The target was an IraD/Gp25-like domain-containing protein from Pedobacter: MKLGENEAAKNLIGIITFNVTATQTVDGGVIPWVNTAKANEEILNLIDADEIVISEHEITVVIDYPLTSPTSFQLFSAIGFSRKLLLIEIREQFLSLAKAETLDVLAIDLVALDVYRTNSDKIEITLDIDV

The starting design was an 88-residue minibinder: SDEEVFQEALKIIRDYLDGKISFEEFEKRMTKLYEENIDVMLEKSEELLRMLKETETEDEEIKEKLLSARKVIRKNARVFLYKKLQNQ

Predicted complex (target, then binder):
Amino acid sequence: MKLGENEAAKNLIGIITFNVTATQTVDGGVIPWVNTAKANEEILNLIDADEIVISEHEITVVIDYPLTSPTSFQLFSAIGFSRKLLLIEIREQFLSLAKAETLDVLAIDLVALDVYRTNSDKIEITLDIDV
Amino acid sequence: SDEEVFQEALKIIRDYLDGKISFEEFEKRMTKLYEENIDVMLEKSEELLRMLKETETEDEEIKEKLLSARKVIRKNARVFLYKKLQNQ
């Protein structure tokens, strides 16, 4: 349903990427994604981990794919959100939800976060997942 | 032309799957192709992703390369879509 989708309700205003220095050589020195289950291990090698990538103090994270029961939750930070903070918080919620649906979290990689500004001037984050 | 750009994308993918270029070189070349040909690469991204997802093999090394290639293309499609929107 192309004409019935409401993409006008929010605008894409940013893409947050994750680059990890490889701890073991696979085919190169930098891996441009993170695994949802191994995020703590990858934090030690996360490039630009402490960079504030969202300056707002309140955001909503919306997780739809690959869950069958879409959900959202809010995050708050007085200083905005670093790449590391986002990864830690999103991973924690995603693992809890994925286990409830018996998903194989080791097979799920997070490629990027899409940052949207809604018509209500709020920040929403969605996950770009590769299964 | 748009078809020439698409065929170059397929060649880069094939060279990576065949082991002729490393992952680092694959990622670099694919990113450059997006940067230099934003409109056609964005238009063709879903087709590339579909082709990679639908390619079947019993070779575990090739399976891993297909997954890695998909993630590089997915990342570039989002990054360069955003860059295009910023320039409008």

The site on the target combined strand residues, including L12 to I15, T17 and V111, with a loop bearing P32 and W33 and the acidic side chains of D109, D114, D128 and D130. The binder met it mainly through helix 4, with F23 reaching in from helix 2.

All structures and binding effects here came from computation, not measurement. Each mutant was made from, and compared with, the parent sequence, meaning the best design up to that point.

## Mutant 1: R74K

The binder's R74, in helix 4, formed a salt bridge with target D130. Given R74K, predicted binding dropped. The mutant could not be placed confidently on the target, but since lysine kept the charge, arginine's reach or shape may have mattered.

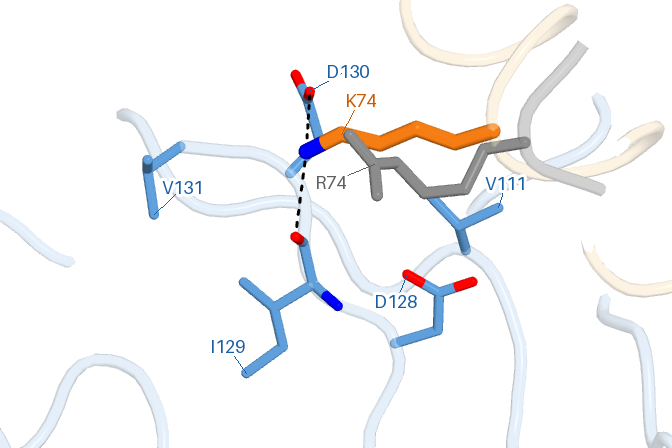
R74K near target V111 and D128 to V131, with the old side chain gray, the new one orange and target residues blue. Throughout, dashed lines are the polar contacts of just the one model drawn; the text goes by what most predictions agree on, which may be fewer bonds.

## Mutant 2: Y82F

Y82, late in helix 4, lay against target L12 to I15 and hydrogen-bonded to the I13 backbone. With Y82F introduced, the computed verdict was improvement. Phenylalanine kept the packing without the hydrogen bond, suggesting that this largely nonpolar patch suited a plain ring. Y82F entered the parent sequence.

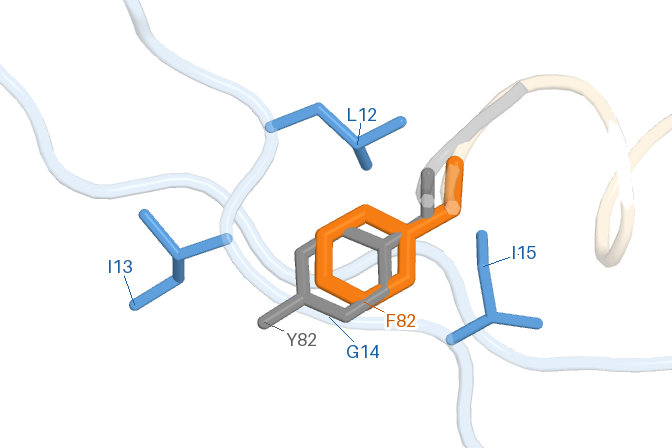
Y82F beside target L12, I13, G14 and I15.

## Mutant 3: R70M

R70 in helix 4 made a salt bridge with target D130 and a hydrogen bond to the backbone of target V131. The prediction for R70M was much weaker binding. No reliable pose emerged, though methionine could have supplied neither polar interaction.

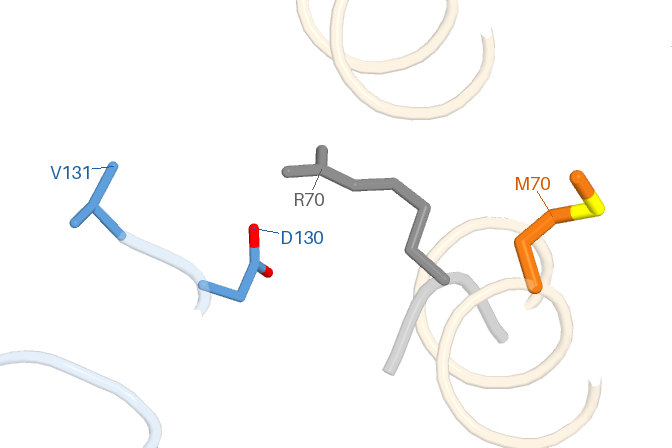
R70M beside target D130 and V131.

## Mutant 4: R78K

In the parent sequence, R78 of helix 4 rested on target I15 and bridged to D114 and D128. Modelled binding fell sharply with R78K. Lysine kept those partners, and binder R74 gained a salt bridge to target D128, so the contacts did not explain the loss.

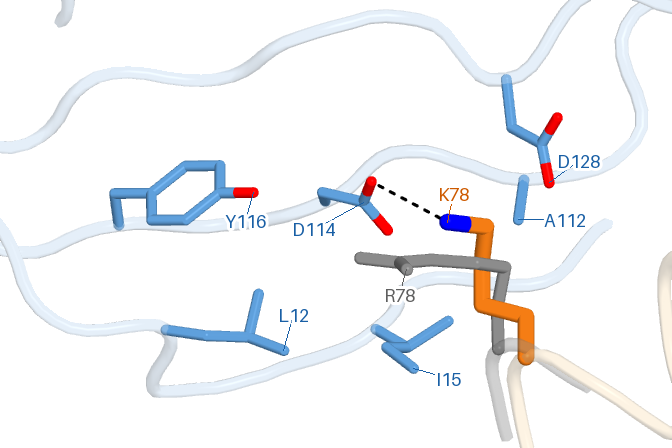
R78K among target I15, D114, Y116 and D128.

## Mutant 5: V72F, R74K and R78E

In helix 4, V72 grazed target P32 and W33, R74 paired with target D130, and R78 met target I15, D114 and D128. With all three edits, the computed verdict was severe impairment, and the binding mode was uncertain. Glutamate may have been repelled by the target's aspartates, but R74K had already been unfavorable alone, and the blame could not be apportioned.

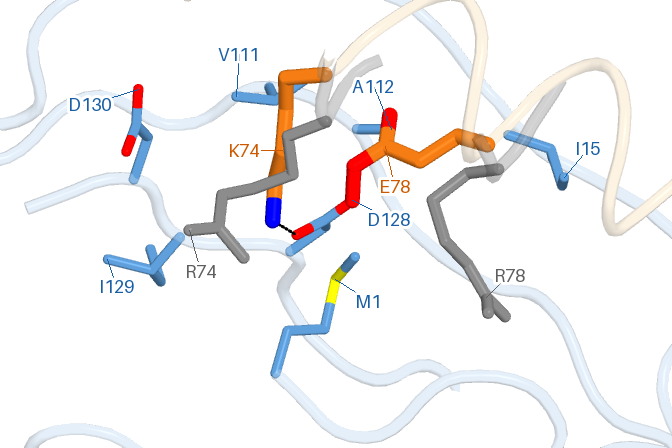
R78E and R74K near target I15, V111, D128 and D130.

## Mutant 6: K71M

K71 in helix 4 packed against target W33, D109, V111 and D130, forming a salt bridge with D109. The prediction for K71M was weaker binding. Methionine kept the same neighbors but lost the salt bridge, which suggested that the charge contributed beyond the packing.

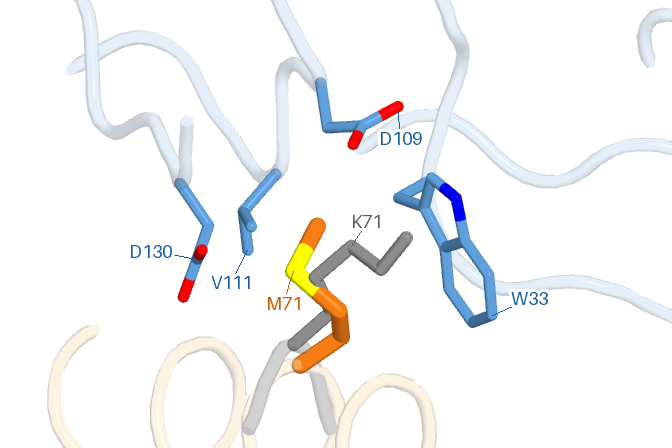
K71M among target W33, D109, V111 and D130.

## Mutant 7: R70G

This edit removed the side chain linking binder R70 to target D130 and V131. Given R70G, predicted binding dropped steeply, and no trustworthy pose was found. Losing those links was a likely cause, and glycine's flexibility may also have loosened helix 4.

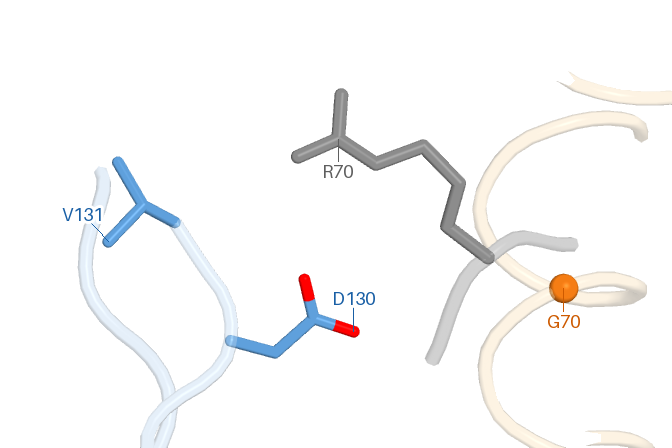
R70G beside target D130 and V131.

## Mutant 8: L67S

L67 in helix 4 had no consistent contact with the target. Once L67S was introduced, the computed verdict was improvement. Serine brushed target D130, and binder K53 gained a hydrogen bond to the backbone of target V131. A small polar residue may have let the target's chain end settle closer. L67S was carried forward.

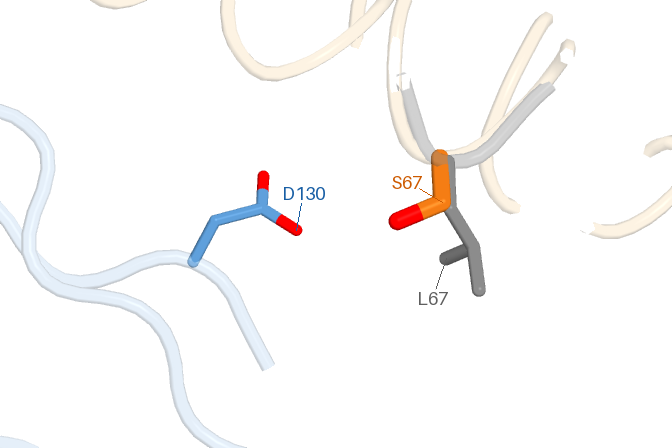
L67S near target D130.

## Mutant 9: E24S

E24 in helix 2 also lacked a steady partner on the target. The prediction for E24S was roughly unchanged binding. Serine lightly touched target D27 and binder S22 hydrogen-bonded to it, while binder R74 lost its packing against target V111. These shifts may have offset each other, and the edit was not kept.

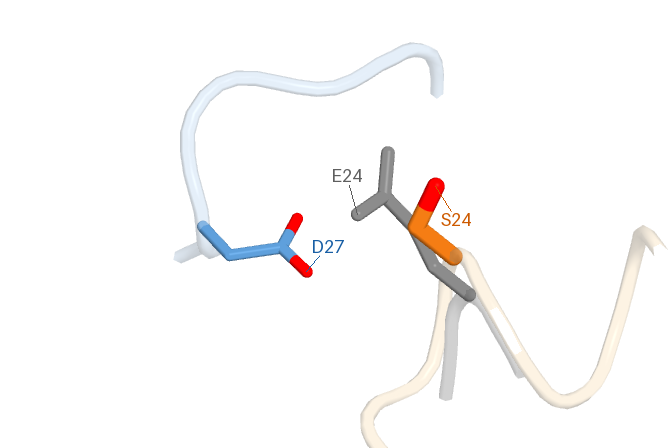
E24S near target D27.

## Mutant 10: S68M, V79Y and F82I

Along helix 4, S68 sat against target W33, V79 skimmed target I15 and T17, and F82 covered target L12 to I15. Given these edits, modelled binding fell greatly. The complex could not be modelled with confidence, leaving both added bulk and the loss of the F82 ring as possible causes.

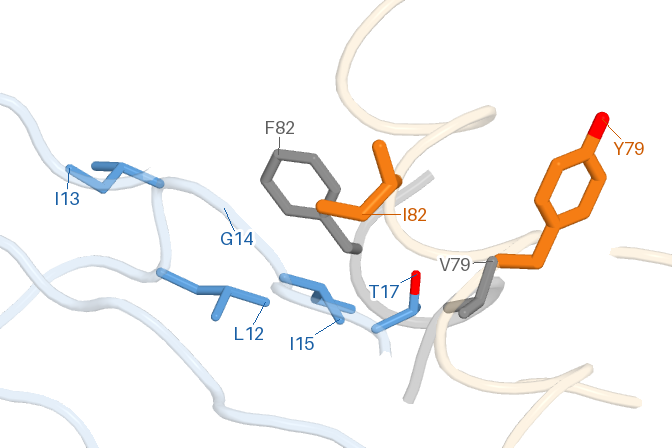
F82I and V79Y near target L12 to I15 and T17.

## Mutant 11: K71F, R74Y and L85M

In helix 4, K71 and R74 bridged to target D109 and D130 respectively and shared target V111, while L85 touched target L12. With the three edits introduced, the computed verdict was severe impairment. No dependable pose resulted. Trading two positive charges for rigid rings beside acidic residues was plausibly costly, though no edit was tested alone.

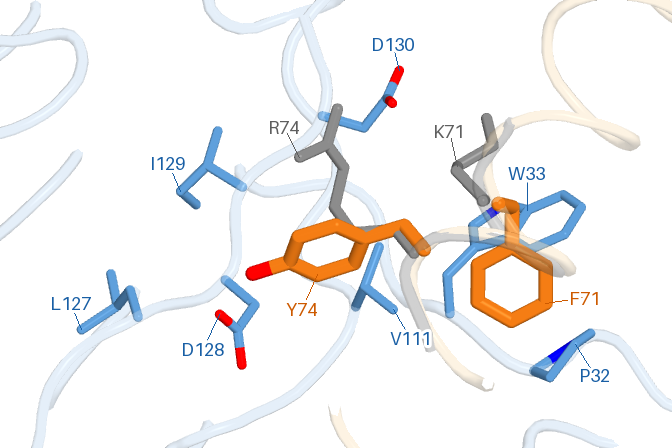
K71F and R74Y, laid onto the earlier design's pose, near target W33, V111 and D130.

## Mutant 12: R70F

The binder's R70 now both packed against target D130 and formed a salt bridge with it. The prediction for R70F was much weaker binding, with no clear placement. Methionine, glycine and phenylalanine had all fared badly here despite their different sizes, pointing to a need for arginine's polar, charged tip.

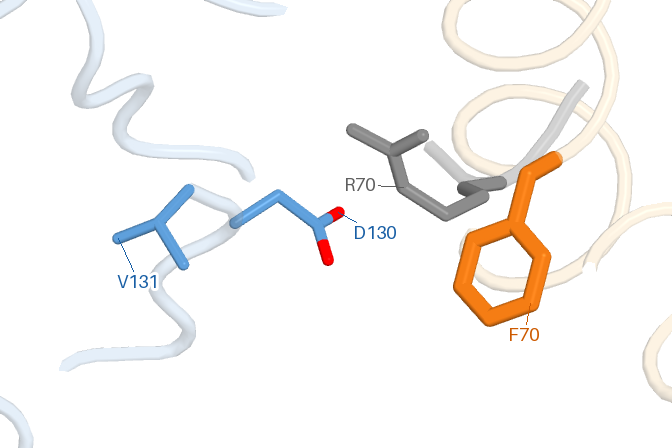
R70F beside target D130 and V131.

## Mutant 13: F23N

F23 in helix 2 nestled against target P32 and W33. Given F23N, predicted binding dropped sharply. Asparagine only grazed target D27 and G28, and binder R70 lost its packing on target D130. Proline and tryptophan offer broad nonpolar faces, which a short amide probably could not cover.

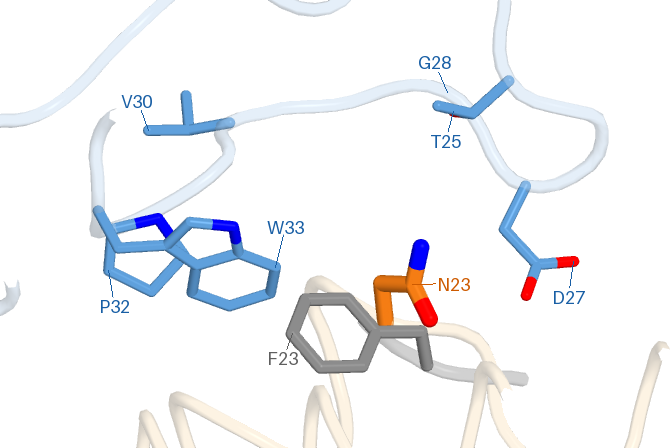
F23N near target D27, G28, P32 and W33.

## Mutant 14: R78K

R78K was tried again, now alongside L67S, with binder R78 still meeting target I15, D114 and D128. The computed verdict was severe impairment. Lysine lost the I15 packing and the D128 salt bridge, and binder K53 and R74 lost contacts with target V131 and V111 respectively. Arginine's broad guanidinium group may have served two aspartates better than lysine's single amine.

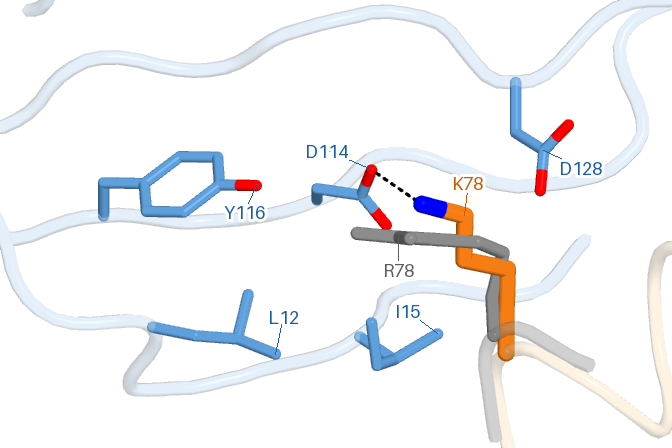
R78K among target I15, D114, Y116 and D128.

## Mutant 15: S68I

S68 in helix 4 lay against target W33. The prediction for S68I was weaker binding. Isoleucine still touched W33, but binder R74 came away from target V111, so the bulkier, branched side chain may have nudged the helix out of position.

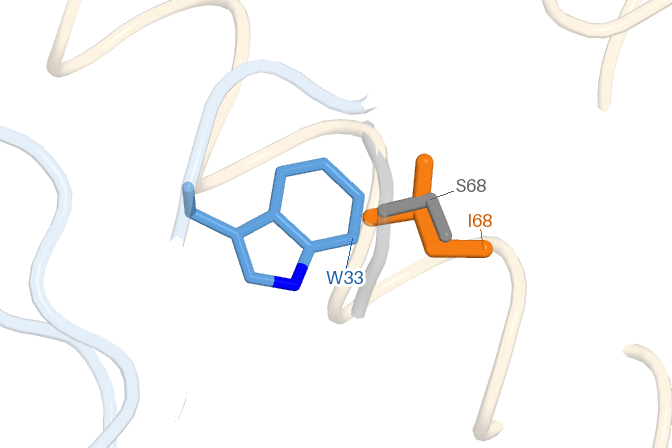
S68I beside target W33.

## Mutant 16: E27F, R74M and K75Y

E27 in helix 2 just reached target P32. In helix 4, R74 touched target V111 and bridged to D130, while K75 lay on target T17, P32 and V111. Given the three edits, predicted binding rose.

F27 packed against target V30 and P32, M74 against target V111 and D128 to D130, and Y75 against target T17 and P32. Binder K71 gained a salt bridge to target D130, although binder R70 stopped packing on that residue and binder K53 lost its bond to target V131. Wider nonpolar contact probably outweighed the losses, but no single edit could be credited. All three joined the parent sequence.

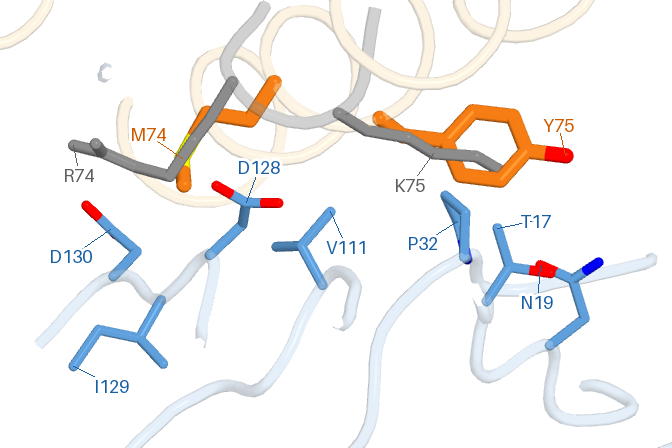
R74M and K75Y among target T17, P32, V111 and D128 to D130.

## Mutant 17: A77L

A77 in helix 4 touched target M1. With A77L introduced, the computed verdict was little change. Leucine held no stable contact with the target, suggesting that the M1 contact counted for little. The parent sequence kept alanine.

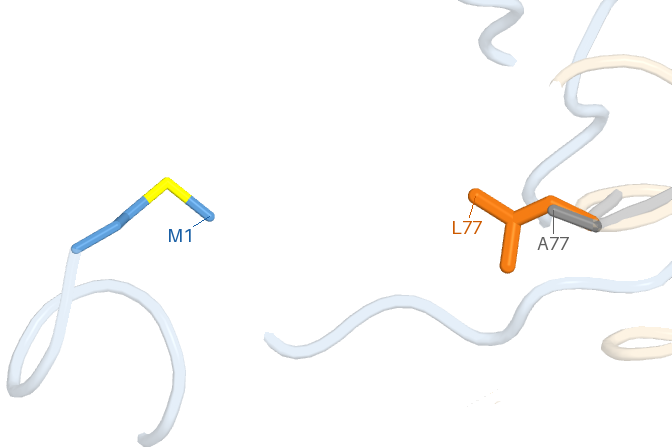
A77L near target M1.

## Mutant 18: F23N, E24Y and F82S

The binder's F23 rested on target P32 and W33, its E24 skimmed target D27 to G29, and its F82 covered target L12 to I15. The prediction for the combined edits was weaker binding. N23 had no lasting contact, and S82 retained only target I15. Y24 packed against target D27, G29 and V30, and binder S22 hydrogen-bonded to D27, but these gains apparently did not replace the two lost rings.

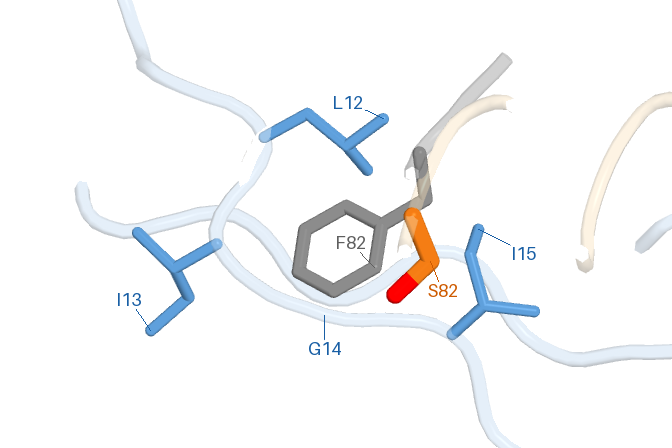
F82S beside target L12, I13, G14 and I15.

## Mutant 19: L81A

L81 in helix 4 leaned on target L3. Given L81A, predicted binding stayed about level. Alanine still reached L3, and binder L85 picked up target E5, so a large side chain seemed unnecessary here. The edit was not carried forward.

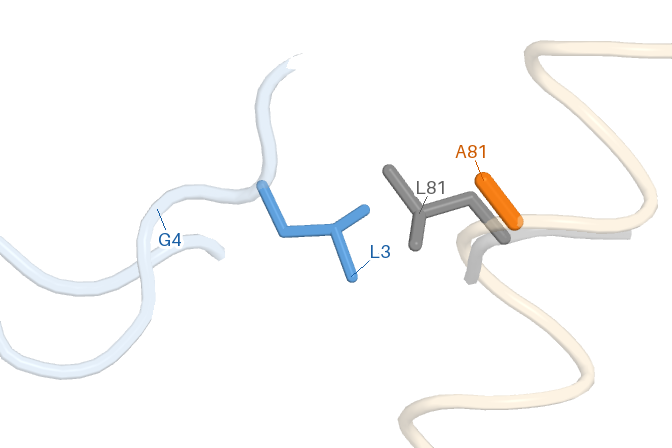
L81A near target L3 and G4.

## The final design and what the target favored

The best design carried E27F, L67S, R74M, K75Y and Y82F, and was predicted to bind far better than the start, with a confidently modelled interface. Its sequence was: SDEEVFQEALKIIRDYLDGKISFEEFFKRMTKLYEENIDVMLEKSEELLRMLKETETEDEEIKEKLSSARKVIMYNARVFLFKKLQNQ

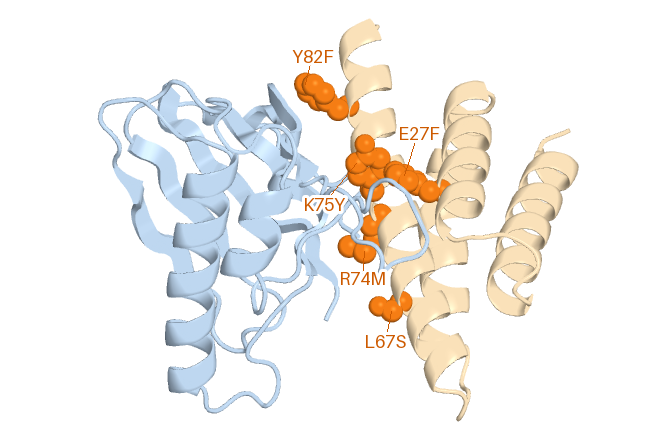
The final complex, with the target pale blue, the binder pale orange and side chains that differ from the start as orange spheres.

The predictions favored a binder that offered positive charge to the target's aspartates: R70 facing target D130, K71 facing target D109 and D130, and R78 spanning target D114 and D128. They also favored aromatic rings on the nonpolar patches, with binder F23 on target P32 and W33 and binder F82 on target L12 to I15. The binder's F27, M74 and Y75 were favored as a group, and serine suited positions 67 and 68, while 77 and 81 tolerated the changes tried.

The predictions argued against uncharged replacements at binder positions 70 and 71, added bulk at 68, and loss of the ring at 23. The same probably held for the ring at 82, although it was only removed alongside other edits. Lysine was a poor substitute for arginine at both 74 and 78, so this target appeared to ask for a fitting side-chain shape as well as a suitable charge.